# Designing a minibinder against ribonuclease VapC

The target is the bacterial ribonuclease VapC: MRFLLDTNVVSHIGKPGADRNLRRWLTSVDEEQIRISVITVRELWYGSEKARVDRHAAANLIEARVSAILNAYKDRVLGIDDRVAVAWAGMLARSNKHVDDTGLAATAAVHGLVVVTRNTDHLRGRGVALLDPFRSPAAQTAPAI

The starting binder is: QDDDDEEEEYREEAKEEIKEFEEYVKRLGAELMELVKEYKKIKDNSGDPSSEQKPRPFKFFMKIYKNQIEAMRKRLAKIEKQMRK

Predicted complex (target, then binder):
């Protein structure tokens, strides 16, 4: 079983004070089961670029963190090819909400991955398996179509 | 006069940046130490005979924290070097 981590999960793994449930879930998976999307790469760099444009005092720290985190994932990034683009379009045609999260769902559908996200509500009804690593195992959400 | 004010503002921003990086590195170091403790507990208490893949999840997490600490220390060194000029 392989996992596609969303942006929020990737960001939290590298922070001080990691959530206990997240940490416990990660002890149950191998590094080779983990993937991220190029959408997550874009979202993290967007946050860094936005901090620079807004002249946030911590802009340089944010950039350093994003660069270092993504370096650990560089061999695990999935792009958006024609298959993902077609799946993405089909999902958006049924409901044009949470466009980027839907791109993660499309990536997961094409590659047979479980989407690991805190925001399972954003992806209910997309027909992909969802897992919230911040909740206890008994409270995990089943896939919904 | 105006040049002095601009240089002093730049130096104050650099000092704030150094402080932010040092505080973040210190917190990352604490998290890494907690991960090492957790890894030792799992390794000591493990009954799993297939040990070849046993530490993989913790190796990945340790790498994430180590990469951040190293990258941030490199940036600190650059900022401090620029302040000396």
């Amino acid at each position: 079983m392989r996992f596609l981590l969303d942006t929020n999960v990737v960001s939290h793994i590298g922070k001080p004070g990691a959530d206990r449930n997240l940490r416990r879930w990660l002890t149950s998976v191998d590094e080779e089961q983990i993937r991220i999307s190029v959408i997550t790469v874009r979202e993290l760099w967007y946050g860094s670029e936005k901090a620079r444009v807004d002249r946030h005092a911590a802009a340089n720290l944010i950039e350093a963190r994003v660069s270092a985190i993504l370096n650990a994932y560089k061999d695990r990034v999935l792009g958006i090819d024609d298959r993902v683009a077609v799946a993405w379009a089909g999902m958006l045609a049924r409901s044009n909400k949470h466009v980027d999260d839907t791109g993660l769902a499309a990536t997961a559908a094409v590659h047979g991955l479980v989407v690991v996200t805190r925001n399972t509500d954003h992806l209910r009804g997309r027909g992909v398996a969802l897992l919230d690593p911040f909740r206890s195992p008994a409270a995990q959400t089943a896939p919904a179509i | 006069q105006d040049d002095d004010d601009e240089e002093e503002e730049y130096r104050e921003e650099a000092k704030e940046e150094i402080k932010e990086f040092e505080e973040y590195v210190k917190r990352l170091g604490a998290e890494l130490m907690e991960l090492v403790k957790e890894y030792k507990k799992i390794k000591d208490n493990s009954g799993d005979p297939s040990s070849e893949q046993k530490p993989r999840p913790f190796k990945f997490f340790m790498k994430i924290y180590k990469n951040q600490i190293e990258a941030m220390r490199k940036r600190l060194a650059k900022i401090e070097k620029q302040m000396r000029k």

Every structure and outcome here is a computed prediction, and none has been tested by experiment.

Round 1. K63V changes a lysine in the binder's second helix that only grazes the target's Glu31 and Ala72. The variant is a poorer predicted binder than its parent, the starting design. Val63 finds no lasting partner. The loss may reflect removing a positive charge near an acidic target residue, or valine's weaker preference for helices.

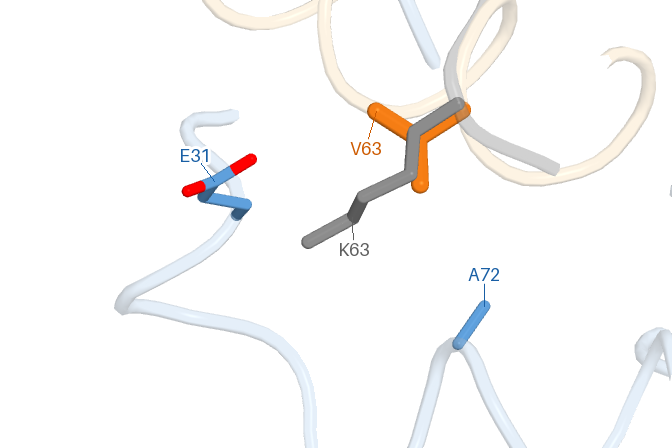
K63V near the target's Glu31 and Ala72, with the old side chain in gray, the new one in orange and target residues in blue. The close-ups each come from a single predicted structure, whose polar contacts are dashed; the text follows the consensus of the predictions, so the two can differ.

Round 2. E17Q neutralizes a first-helix glutamate that hydrogen-bonds to and rests against the target's Asn60. Predicted binding is essentially unchanged, and the parent stays. The binder shifts its pose, and Gln17 lies against the target's Leu61 instead. Contacts gained elsewhere probably offset those lost.

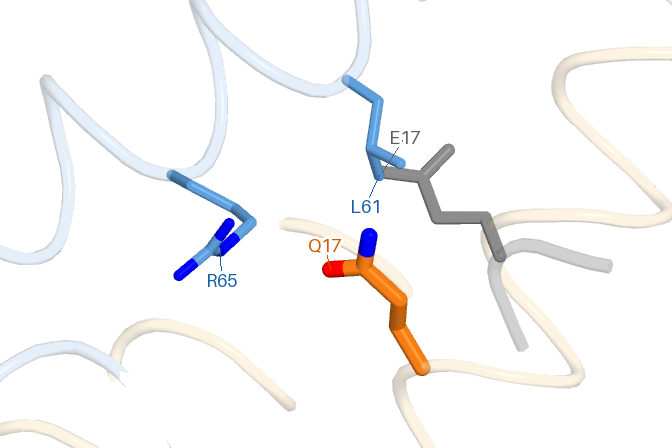
E17Q with the target's Leu61 and Arg65, the old binder laid onto the new pose.

Round 3. E20I and I42T alter the first helix, where Glu20 leans on the target's Ala58 and Ile42 brushes Thr27. Q68Y replaces a second-helix glutamine that hydrogen-bonds to the backbone of the target's Gly14 and touches Ala68 and Ile69. This design ranks far worse and is dropped. It has no reliable placement, so its contacts cannot be read. A tyrosine ring may be too bulky for the glutamine's site, but the three substitutions cannot be separated.

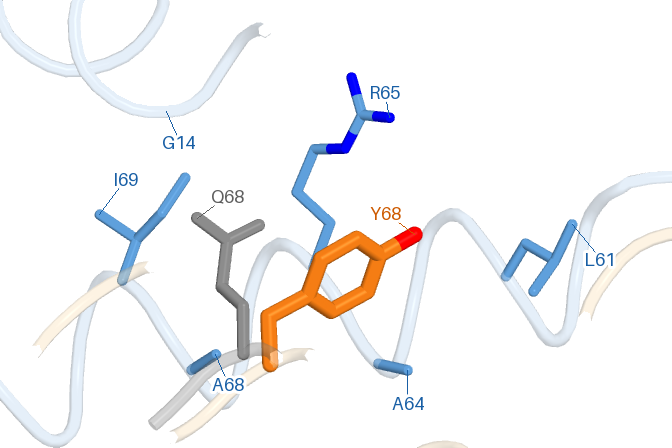
Q68Y among target residues including Gly14, Ala68 and Ile69.

Round 4. F58N and N67W both fall in the second helix, where Phe58 lies against the target's Thr27 and Asn67 is just within reach of Ala68, Asn71 and Ala72. Predicted binding is reduced, so the parent stands. Asn58 still meets Thr27 and hydrogen-bonds to the target's Val29 backbone, while Trp67 touches Ala72. These additions may not repay the missing phenyl ring and contacts lost elsewhere.

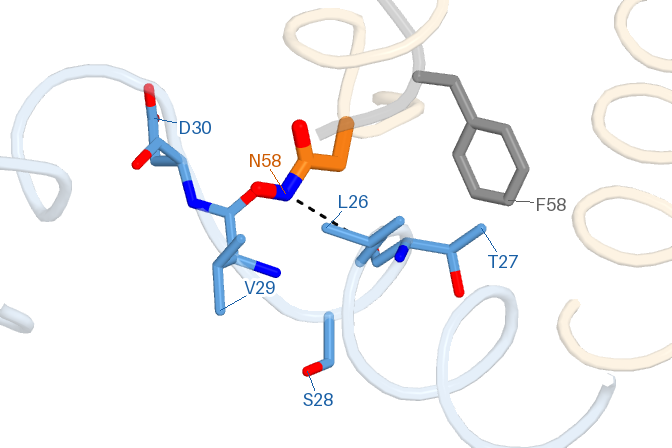
F58N beside the target's Thr27 through Asp30.

Round 5. E20I returns, now with A71L. The binder's Glu20 rests on the target's Ala58, and Ala71, in the second helix, scarcely reaches Ala68. The result is a better predicted binder and becomes the parent. Ile20 settles against the target's Leu61, and Leu71 covers Ala64 and Ala68. Both plausibly bury nonpolar surface along one target helix, since alanines leave room for a larger hydrophobic partner, though neither can be credited alone.

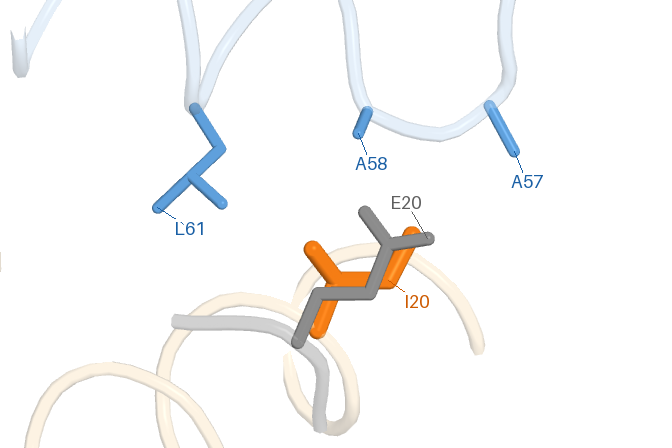
E20I with the target's Ala57, Ala58 and Leu61.

Round 6. L28E and E31R change neighbors on the first helix that both touch the target's Pro16. The binder's Glu31 also hydrogen-bonds to the Gly17 backbone and forms a salt bridge with the target's Arg23. The variant is predicted to bind far worse and is discarded. Both new residues still reach Pro16, but the hydrogen bond and salt bridge vanish, and the binder's Tyr24 and Arg27 lose hold of the proline. A charge against the nonpolar ring and a positive group near Arg23 could each contribute.

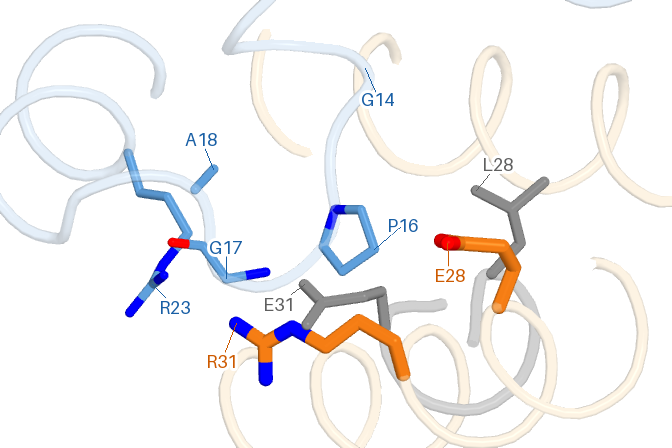
E31R and L28E near the target's Pro16, Gly17 and Arg23.

Round 7. L35Y enlarges a first-helix leucine that skims the target's Arg23, and L71M replaces the leucine covering Ala64 and Ala68. The pair ranks worse and is not kept. Tyr35 gains contact with the target's Arg23 and Thr27, and Met71 keeps both alanines. The contacts do not explain the decline.

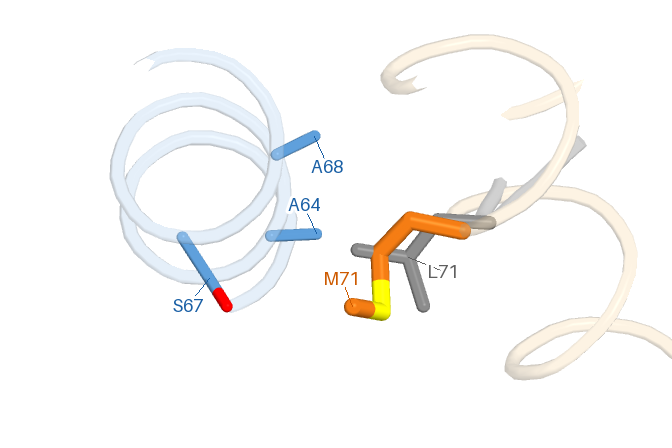
L71M facing the target's Ala64, Ser67 and Ala68.

Round 8. R27T, L28F and E31R replace three first-helix residues that surround the target's Pro16, including the glutamate paired with Arg23. Predicted binding is greatly reduced, and the parent remains. No trustworthy arrangement of the complex emerges. E31R is shared with round 6, which casts suspicion on the charge reversal, but position 28 changes in both rounds too.

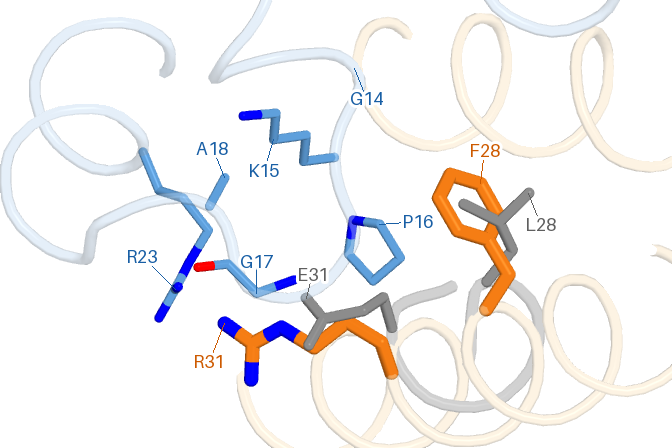
E31R and L28F by the target's Gly14 through Ala18 and Arg23.

Round 9. Y24F and R27G alter the first helix, where Tyr24 touches the target's Pro16, Leu61 and Arg65, and Arg27 touches Pro16. Y65N shortens a second-helix tyrosine that lies on the target's Gly14 and hydrogen-bonds to the Lys15 backbone. This is a much poorer predicted binder and is set aside. Phe24 loses Arg65, Gly27 hardly reaches Pro16, and Asn65 leaves the loop to hydrogen-bond with the target's Arg65. The grip on that loop probably loosens, and glycine may also destabilize the helix.

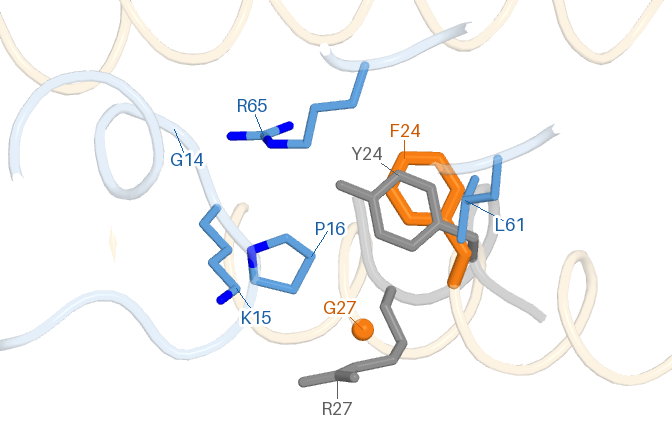
Y24F and R27G with the target's Pro16, Leu61 and Arg65.

Round 10. I20T makes the binder's contact with the target's Leu61 more polar, and E31K replaces the glutamate that engages Pro16, Gly17 and Arg23. The design ranks far below the parent, which stays. Thr20 retains Leu61, but Lys31 keeps only Pro16 and brings its positive charge close to Arg23. Repulsion is a likely cause: all three designs with a basic residue here fare badly, although each carries other changes.

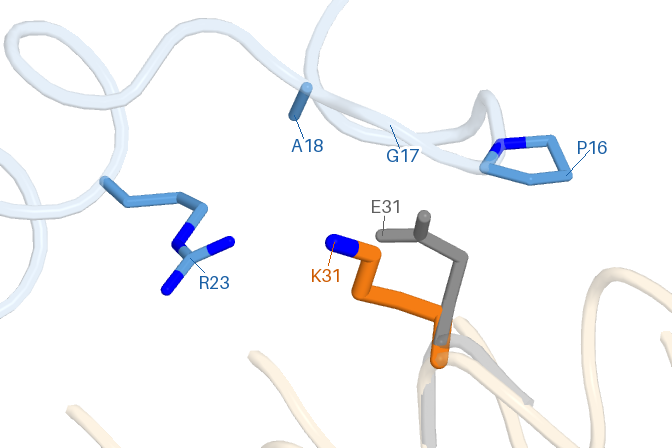
E31K near the target's Pro16, Gly17 and Arg23.

Round 11. F21L trims a first-helix ring that touches the target's Asn60, Leu61 and Ala64, and Q53I changes a loop residue with no stable partner. P57S replaces a proline, early in the second helix, that sits against the target's Leu26, Thr27, Val29 and Asp30. Predicted binding is improved, and all three pass into the new parent. Leu21 keeps only Leu61, and Ile53 remains unengaged. Ser57 touches Thr27 and hydrogen-bonds to the backbone of the target's Val29 and Glu31, as well as the Glu31 side chain. Proline cannot donate hydrogen bonds, so serine is an appealing explanation, though it is not tested alone.

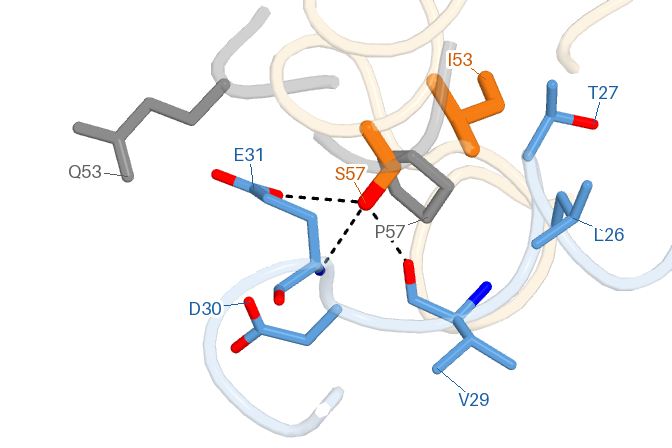
P57S and Q53I with the target's Leu26, Thr27, Val29, Asp30 and Glu31.

Round 12. L28V shortens the binder's leucine on the target's Pro16, and F60V removes a second-helix ring that spans the target's Glu31, Ala72 and Tyr73. The variant is predicted to bind more weakly and is not carried forward. Val28 keeps Pro16, but Val60 loses Ala72, and the binder's Ser57 gives up its hydrogen bond to the Glu31 side chain. Valine may be too short to fill the space the ring occupied.

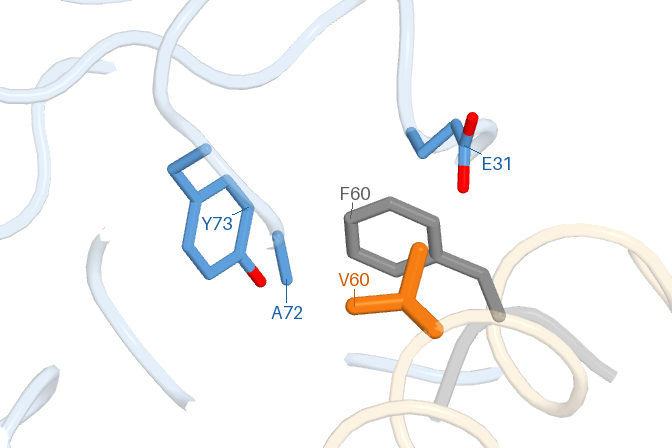
F60V with the target's Glu31, Ala72 and Tyr73.

Round 13. L28F puts a ring in place of the leucine against the target's Pro16, while F58Y adds a hydroxyl to the binder's phenylalanine on Thr27. The design ranks much worse, leaving the parent in place. Tyr58 keeps Thr27, and Phe28 extends to the target's Gly14, which the binder's Tyr65 no longer touches. The larger residue may crowd that tyrosine off the loop, though F58Y could share the blame.

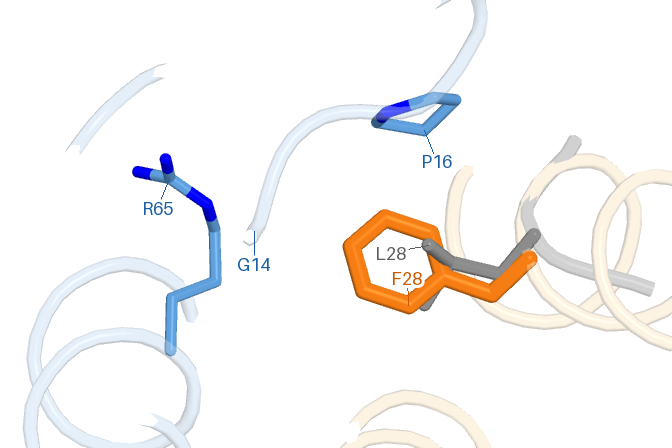
L28F near the target's Gly14, Pro16 and Arg65.

Round 14. R75K exchanges one basic residue for another late in the second helix, where Arg75 touches only the target's Asn60. It is predicted to bind more tightly and becomes the parent. Lys75 hydrogen-bonds to Asn60, lies along the target's Glu63 and Ala64, and forms a salt bridge with Glu63. This lone substitution earns the credit, probably because lysine's compact charged tip fits between the two polar partners. The gain comes even though the binder's Glu31 loses its salt bridge to Arg23.

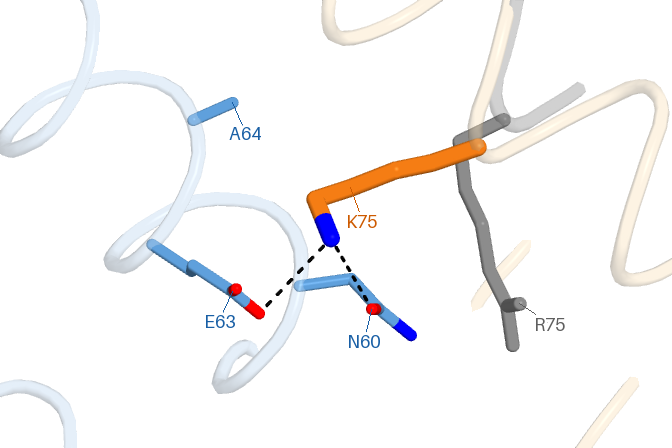
R75K with the target's Asn60, Glu63 and Ala64.

Round 15. Y24L replaces the first-helix tyrosine that spans the target's Pro16, Leu61 and Arg65. Predicted binding falls sharply, and the parent is retained. Leu24 reaches only Leu61, and the binder's Ile20 and Leu21 also lose contacts. The long, flat ring seems to tie the target's loop to its neighboring helix in a way that leucine cannot.

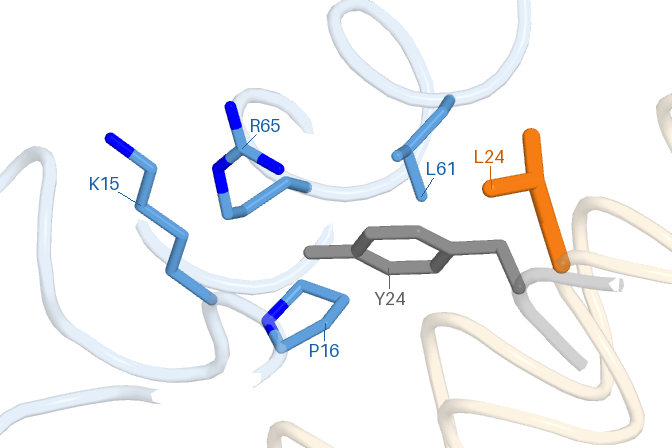
Y24L with the target's Lys15, Pro16, Leu61 and Arg65.

Round 16. R56K and Q82M sit at opposite ends of the second helix. Arg56 forms a salt bridge with the target's Glu31, while Gln82 has no regular partner. The variant ranks about level with the parent and does not replace it. Lys56 only grazes the target's Glu31 and Glu32, and Met82 stays clear. The salt bridge may be worth little, or a nearby positive charge may suffice.

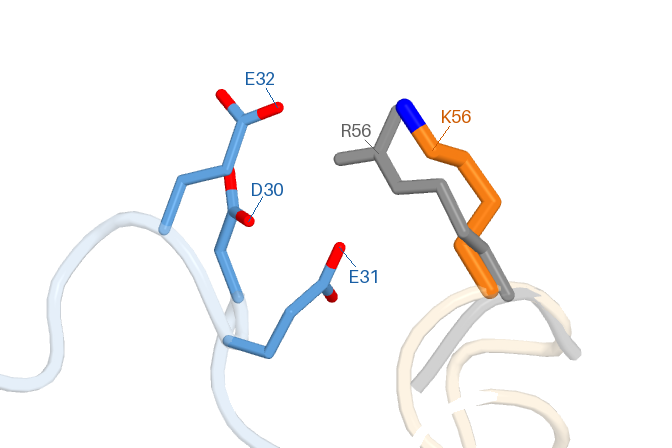
R56K near the target's Asp30, Glu31 and Glu32.

Round 17. E16F and E38V remove two first-helix glutamates, one resting on the target's Ala57 and the other salt-bridged to Arg23. Y65N again replaces the tyrosine holding the target's Gly14 and Lys15. The design is predicted to bind worse and is dropped. Phe16 keeps Ala57, but Val38 and Asn65 make no lasting contact. Losing either the salt bridge or the hold on the loop could account for this.

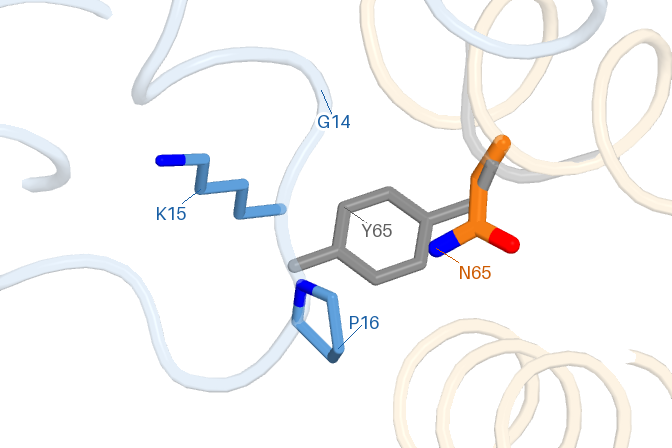
Y65N beside the target's Gly14, Lys15 and Pro16.

The best design comes from round 14 and carries E20I, F21L, Q53I, P57S, A71L and R75K. It ranks far better than the start, with a confidently predicted interface.

Its sequence is: QDDDDEEEEYREEAKEEIKILEEYVKRLGAELMELVKEYKKIKDNSGDPSSEIKPRSFKFFMKIYKNQIELMRKKLAKIEKQMRK

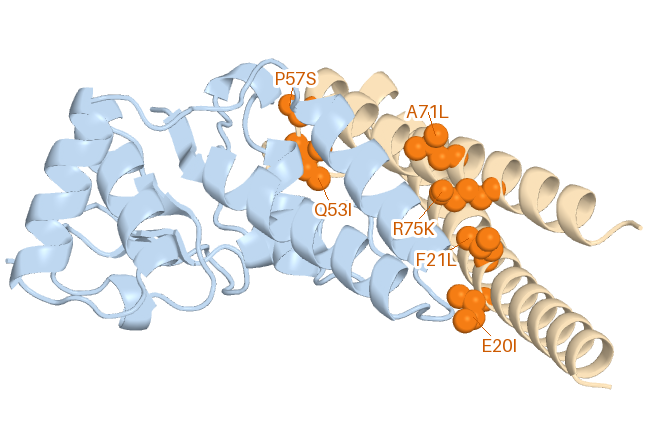
The whole final complex, with the target in pale blue, the binder in pale orange and side chains that differ from the start as orange spheres.

The predictions favor a binder that wraps the target's loop from Gly14 to Gly17. The firmest evidence is for tyrosine at binder position 24, linking Pro16 to Leu61 and Arg65. Rounds with several substitutions also support the binder's Leu28 against Pro16, and Tyr65 and Gln68 as hydrogen-bonding partners for the loop's backbone. Near the target's Arg23, they favor glutamates at binder positions 31 and 38.

Along the target's helix from Asn60 to Ala68, the favored design offers aliphatic side chains at positions 20, 21 and 71, and a lysine at 75 for Asn60 and Glu63. Toward the target's Thr27, Glu31 and Tyr73, it pairs a small hydrogen-bond donor at 57 with phenylalanines at 58 and 60. The binder's Phe61, Ile64 and Met72 add nonpolar contact but are never varied.

The predictions argue against a positive charge at binder position 31, valine at 63, and shrinking the rings at 24, 60 or 65. Less certainly, they disfavor making position 28 charged, smaller or bulkier.